User: The target is a PhnB-like domain-containing protein from the Bacteroidota/Chlorobiota group.

Target sequence: MQLIPYLTFPGTCEQAMEFYATCLGGTIVTKTTYNDSPIDVPNEVSGRIFNSELQSGNLRIKASDDLPNHPMTPGSGISLYILIDDIDKCHSLFKDLSQNGKTLFPMKDGFGMLKDQFGTQWMIVLNKH

Starting minibinder: DEEEELLEEILEEIREELEEAQEKYDELEEAGDPALAEAIEDLREYIQALRPANNVYFDRLQRVRRRNQ

This is the structural model for those sequences.
Amino acid sequence: MQLIPYLTFPGTCEQAMEFYATCLGGTIVTKTTYNDSPIDVPNEVSGRIFNSELQSGNLRIKASDDLPNHPMTPGSGISLYILIDDIDKCHSLFKDLSQNGKTLFPMKDGFGMLKDQFGTQWMIVLNKH
Amino acid sequence: DEEEELLEEILEEIREELEEAQEKYDELEEAGDPALAEAIEDLREYIQALRPANNVYFDRLQRVRRRNQ
């Protein structure tokens, strides 16, 4: 059994996933646009992301773009909780993900919370053995 | 134990900050001024972050206390 976050964006999925790949030191292993999908869409949105996946070690994140006439309600009760073994990596990841975003709880004794520039909430947590 | 004392200090700071932030939130909400909407939302997000932060530090404190028995 495995849990994988699935994120939905309002047309910013490619930018968000490239940003997360850079911050997490990962790669985008799958990326399909609506143009290459089995769904017919207007040409104006055919370049939006139908499906994508980021991998960084054991971490996997999936994401896609919504289509224009679908209302998006941002989730507020979910945070991506990342457990890290290295305090310096906690600080650097927190700083990188916070870029153009918002600190919710500043990094203190190996714990911090943030909302990134794309609206995703993160908890960055030092694994104290 | 120094770690136990640090965690107790962090938890007390969170408790005090939650009380102050909640009082400020209630004050701004009651004013009913549309110009304050962004400030109210920022404060609400901060208050919501303090609960999971408290829980993380509390779990660490309980772990340290078990080790010190």
């Amino acid at each position: 059994m495995q849990l994988i976050p699935y994120l939905t964006f309002p047309g910013t999925c490619e930018q968000a996933m490239e940003f997360y790949a850079t911050c997490l030191g990962g790669t985008i292993v799958t990326k399909t646009t609506y143009n290459d999908s089995p769904i017919d869409v207007p040409n104006e949105v055919s370049g939006r992301i139908f499906n994508s996946e980021l991998q960084s070690g054991n971490l996997r994140i999936k994401a896609s773009d919504d289509l224009p006439n679908h209302p998006m309600t941002p989730g507020s009760g979910i945070s991506l909780y990342i457990l890290i073994d290295d305090i310096d990596k906690c600080h650097s990841l927190f700083k990188d993900l916070s870029q153009n975003g918002k600190t919710l709880f500043p990094m203190k004794d190996g714990f911090g919370m943030l909302k990134d520039q794309f609206g995703t909430q993160w908890m960055i947590v030092l694994n104290k053995h | 134990d120094e770690e136990e004392e640090l965690l107790e200090e962090i938890l007390e700071e969170i408790r005090e900050e939650l009380e102050e932030a909640q009082e400020k939130y209630d004050e701004l909400e009651e004013a009913g001024d549309p110009a304050l909407a962004e400030a109210i939302e920022d404060l609400r997000e901060y208050i919501q972050a303090l609960r999971p932060a408290n829980n993380v530090y509390f779990d660490r404190l309980q772990r340290v206390r078990r080790r010190n028995q």

Expert: The structures and binding changes described here are all predictions, not measurements.

User: The binder's Glu13 forms a salt bridge with target Lys108, while its Tyr57 rests on Phe105 and Phe111 and hydrogen-bonds to the Lys108 backbone. Are E13I and Y57V together likely to reinforce the interaction?

Expert: No, they likely undermine it, so the starting design stays. The variant cannot be placed reliably, leaving its contacts and each mutation's share unclear.

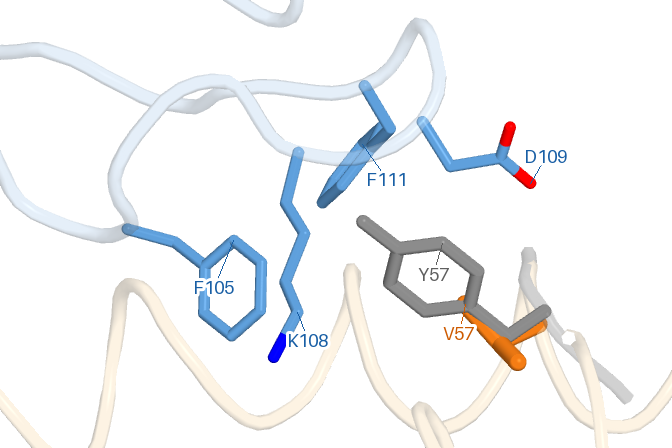
Y57V overlaid on the earlier pose near target Phe105, Lys108 and Phe111, with the old side chain gray, the new one orange and the target blue. Here and below, any dashes link polar atoms that lie close in one sampled model; the text follows the consensus of the predictions, so the two can differ.

User: Binder Arg60 hydrogen-bonds to the backbone of target Asp109, Gly110 and Leu126, and lies against the similarly charged Lys128. Is R60F better, worse or a tie?

Expert: Better, by prediction, and it is kept. Phe60 packs against target Gly110, Phe111, Val125 and Lys128. A nonpolar ring probably suits this patch better than a positive charge beside lysine.

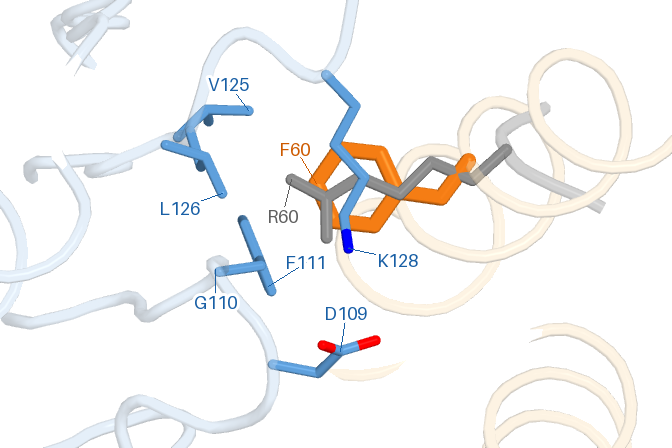
R60F beside target Gly110, Phe111, Val125 and Lys128.

User: Binder Pro52, in the second helix, touches target Met113 and Met123. What happens to binding with P52L?

Expert: It likely goes up, and Leu52 is carried forward. It meets the same methionines, but may fit them more snugly, and leucine supports a helix better than proline.

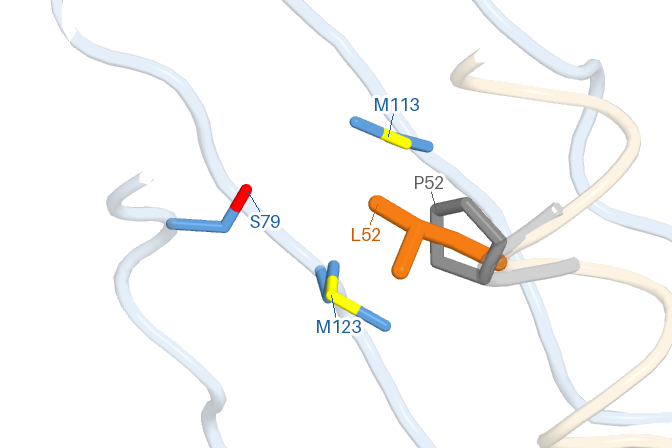
P52L beside target Met113 and Met123.

User: Binder Arg63 only grazes target His129. Is R63Q worse than the best design so far?

Expert: No, they are predicted to be comparable, so it is set aside. Gln63 merely brushes target Lys128 and His129, probably too lightly to matter.

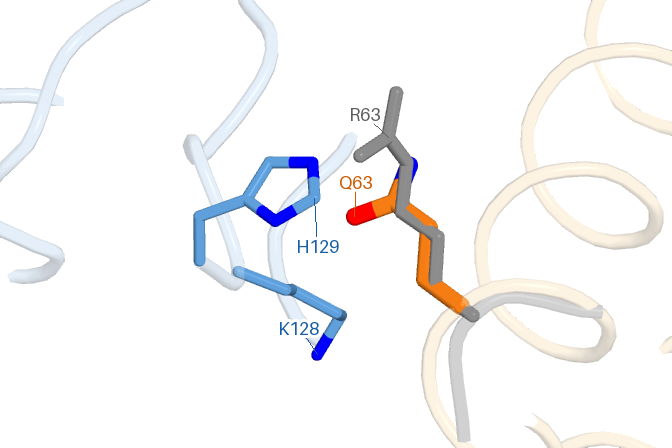
R63Q near target Lys128 and His129.

User: Glu30, in the binder's first helix, has no lasting target contact. Would E30A reinforce the interaction?

Expert: No, it is likely left as is, and Glu30 stays. Alanine does not engage the target either.

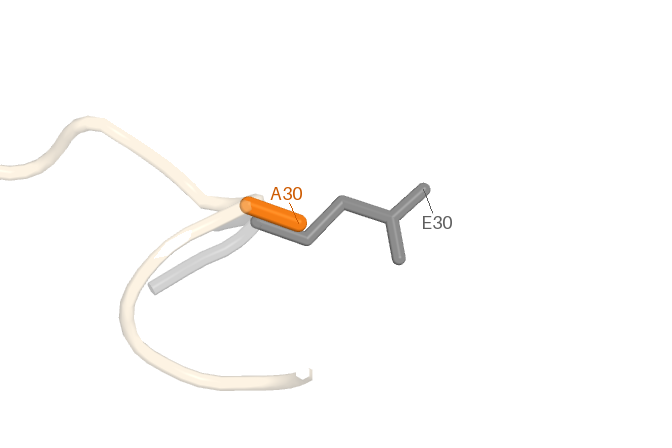
E30A, with no target residue close enough to draw.

User: How would you rate E13F, at the binder glutamate paired with target Lys108?

Expert: A predicted tie, so Glu13 remains. Phe13 finds no stable partner, suggesting that the salt bridge is dispensable and that losing Tyr57 may have been the earlier problem.

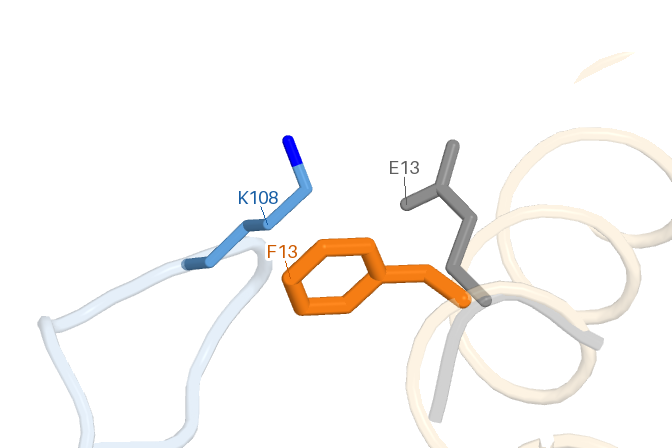
E13F near target Lys108.

User: Binder Ala53 sits against target Phe105 and Phe111, and Arg67 skims Lys128 and His129. What do A53F and R67H do to binding?

Expert: It likely falls sharply, and both are dropped. Phe53 touches the same rings, His67 has no settled contact, and the first helix loses its salt bridges to target Lys108 and Lys128. Bulk at 53 may displace the binder, though that mutation is not isolated.

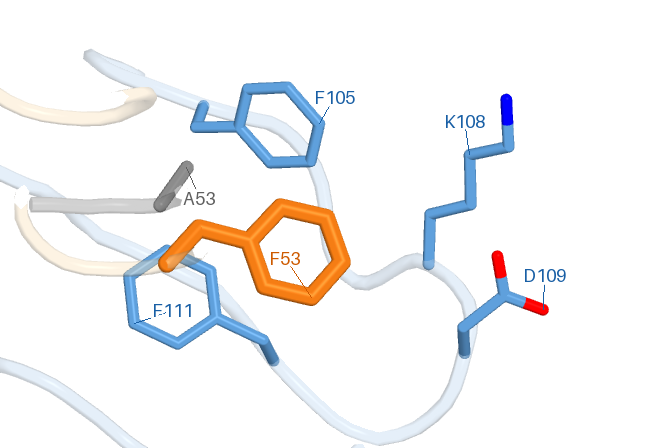
A53F beside target Phe105 and Phe111.

User: Is R67T, replacing that same lightly touching binder arginine, worse than the best design so far?

Expert: No, predicted binding is similar, and Arg67 stays. Thr67 just reaches target His129. This tolerance adds to the suspicion of Phe53 in the previous step.

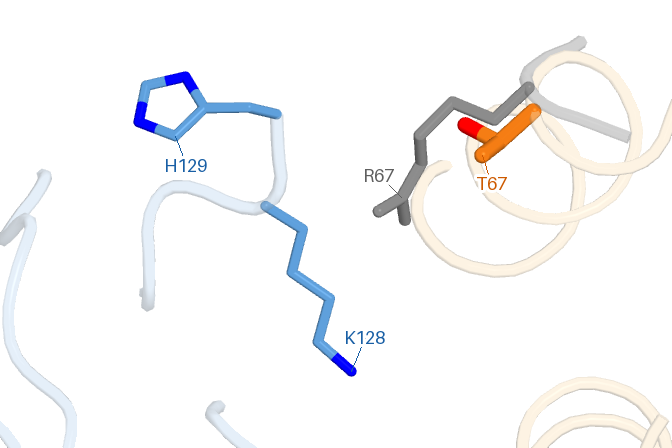
R67T near target Lys128 and His129.

User: Binder Asn54 makes no consistent target contact, and Arg63 grazes target His129. Is N54A with R63Q likely to strengthen the interaction?

Expert: Yes, likely so, and both are kept. Ala54 nestles against target Ile39 and Phe50, while Gln63 brushes Lys128. Binder Leu11 and Leu18 now reach target Pro38 and Ile39. Since R63Q alone tied, N54A probably drives the gain, its small nonpolar side chain letting this hydrophobic patch close in.

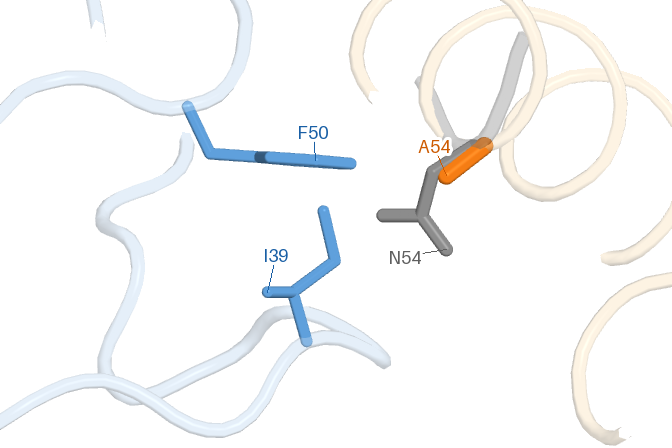
N54A beside target Ile39 and Phe50, with the old binder overlaid on the new pose.

User: Binder Tyr25 leans on target His70, and Phe60 on Gly110, Val125 and Lys128. Better, worse or a tie for Y25F with F60Y?

Expert: Much worse, by prediction, and neither is kept. Phe25 still meets His70, and Tyr60 adds hydrogen bonds to the target's Gly110 and Leu126 backbone. However, binder Glu3 loses its salt bridge to target Lys128, and Gln22 its hydrogen bond to His70. Accommodating the new hydroxyl might shift the binder, but either mutation could be responsible.

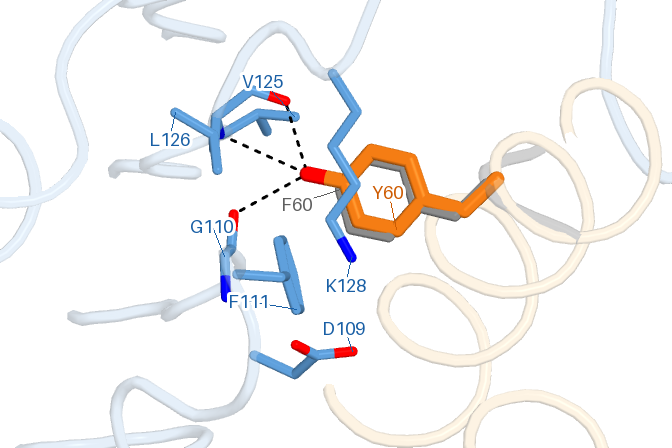
F60Y near target Gly110, Val125, Leu126 and Lys128.

User: Binder Arg44 hydrogen-bonds to target Thr73, and Tyr57 still contacts Phe105, Phe111 and the Lys108 backbone. How does binding respond to R44S with Y57I?

Expert: It likely drops steeply, so both are discarded. Ser44 bonds to the backbone of target Pro71 instead, and Ile57 retains only Phe111. Tyrosine's reach and hydroxyl may be needed, though both of its replacements come with another mutation.

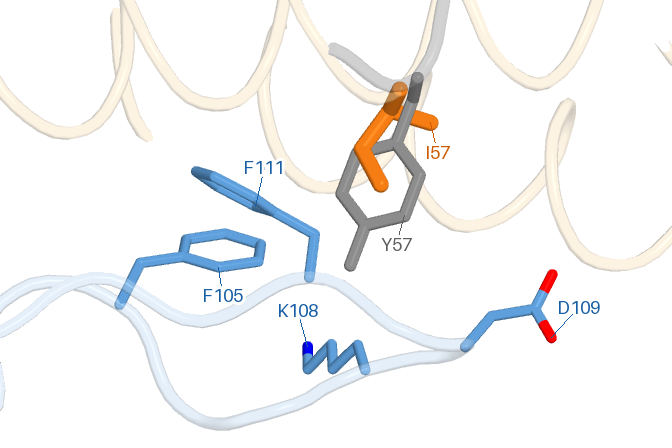
Y57I near target Phe105, Lys108 and Phe111.

User: Binder Val56 touches target Phe111 and Val125. Does V56A bind worse than the best design so far?

Expert: No, they are modelled as comparable, and Val56 stays. Ala56 keeps Phe111, so the Val125 contact seems to add little.

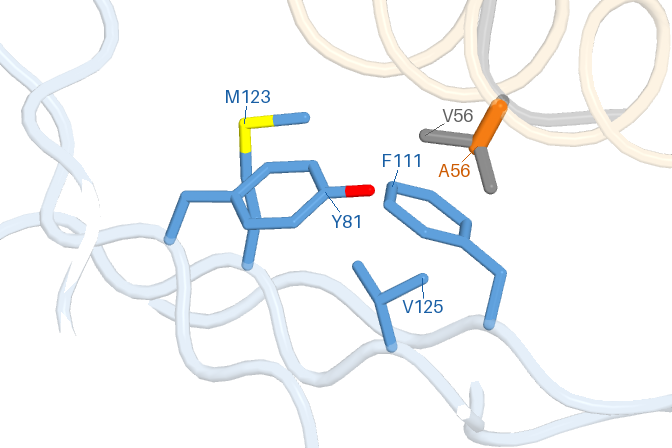
V56A near target Phe111 and Val125.

User: Binder Arg15 and Gln48 hydrogen-bond to the backbone of target Pro38 and Ser76, respectively. Would R15K with Q48F reinforce the interaction?

Expert: No, they likely weaken it greatly, and neither is adopted. Lys15 pairs with target Asp40, and Phe48 contacts Thr8 and Met113. Both backbone bonds disappear, as does binder Arg51's bond to Thr8. The ring may disturb this polar region, but the mutations cannot be separated.

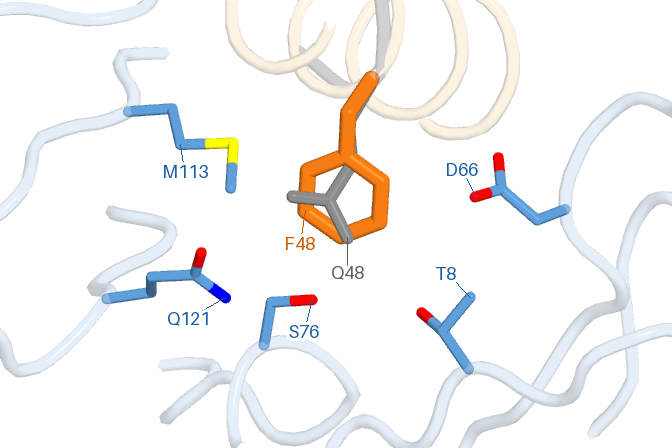
Q48F near target Thr8, Ser76 and Met113.

User: Binder Asp59 lightly touches target Asn51 and Lys62, while Phe60 covers Gly110, Val125 and Lys128. How do you rate D59Y with F60L?

Expert: Far worse in the predictions, so both are left out. Tyr59 remains marginal, and Leu60 holds only Lys128. Leucine may cover too little of the patch, although Tyr59 could contribute to the loss.

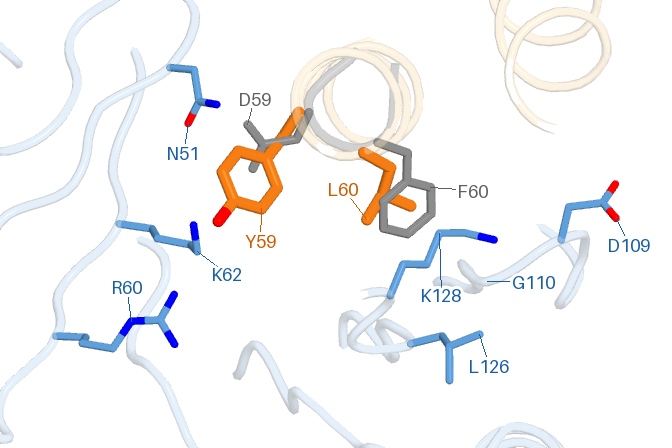
F60L and D59Y near target Asn51, Lys62, Gly110 and Lys128.

User: What happens to binding with R44M, at the binder arginine bonded to target Thr73?

Expert: It likely goes down, and Arg44 stays. Met44 lies against target His70 and Pro71, but the Thr73 bond is gone, and binder Glu41 also loses Thr73. This loop seems to favor a long polar partner, so R44S may have contributed to the earlier drop.

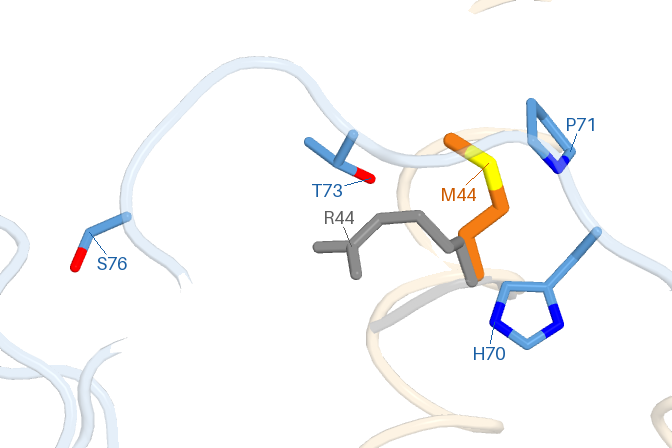
R44M near target His70, Pro71 and Thr73.

User: Binder Arg51 hydrogen-bonds to target Thr8, Tyr34, Ser64 and the Asp65 backbone, forms a salt bridge with Asp66, and packs against Asp66 and Leu67. Is R51Y worse than the best design so far?

Expert: Yes, it is predicted to be much worse, and Arg51 stays. Tyr51 rests on target Tyr34, Ile39, Leu67 and His70, but that packing apparently cannot replace arginine's charge and hydrogen bonds.

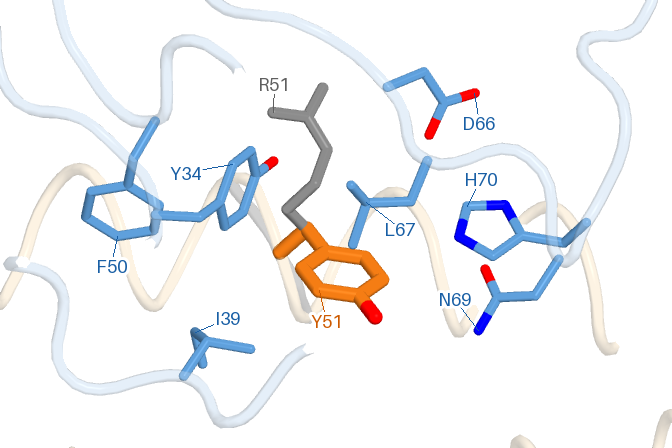
R51Y near target Tyr34, Ile39, Asp66, Leu67 and His70.

User: Which design comes out best, and what does this target want?

Expert: The best design carries P52L, N54A, R60F and R63Q. It has a confidently modelled interface and is predicted to bind far better than the start.

Final sequence: DEEEELLEEILEEIREELEEAQEKYDELEEAGDPALAEAIEDLREYIQALRLAANVYFDFLQQVRRRNQ

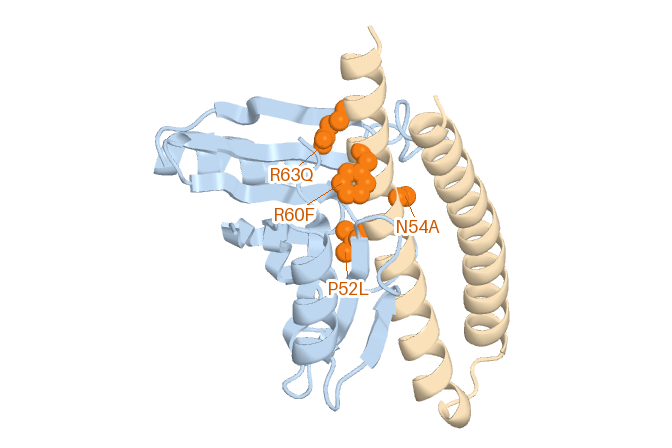
The final complex, with the target pale blue, the binder pale orange and the changed side chains as orange spheres.

The predictions favor well-fitted nonpolar side chains along the binder's second helix: leucine at 52 against the target's methionines, alanine at 54 against Ile39 and Phe50, and phenylalanine at 60 over Gly110, Val125 and Lys128. They also favor binder Arg51 in the polar site around target Asp66, and Arg44 beside Thr73. Swapping either arginine for a largely nonpolar residue is best avoided.

More tentatively, since the evidence comes from paired mutations, they favor keeping binder Ala53 small and Tyr57 aromatic against target Phe105 and Phe111, keeping Gln48 polar, and avoiding tyrosine or leucine at 60. Binder positions 13, 30, 56, 63 and 67 tolerate the single mutations tried, with no predicted gain.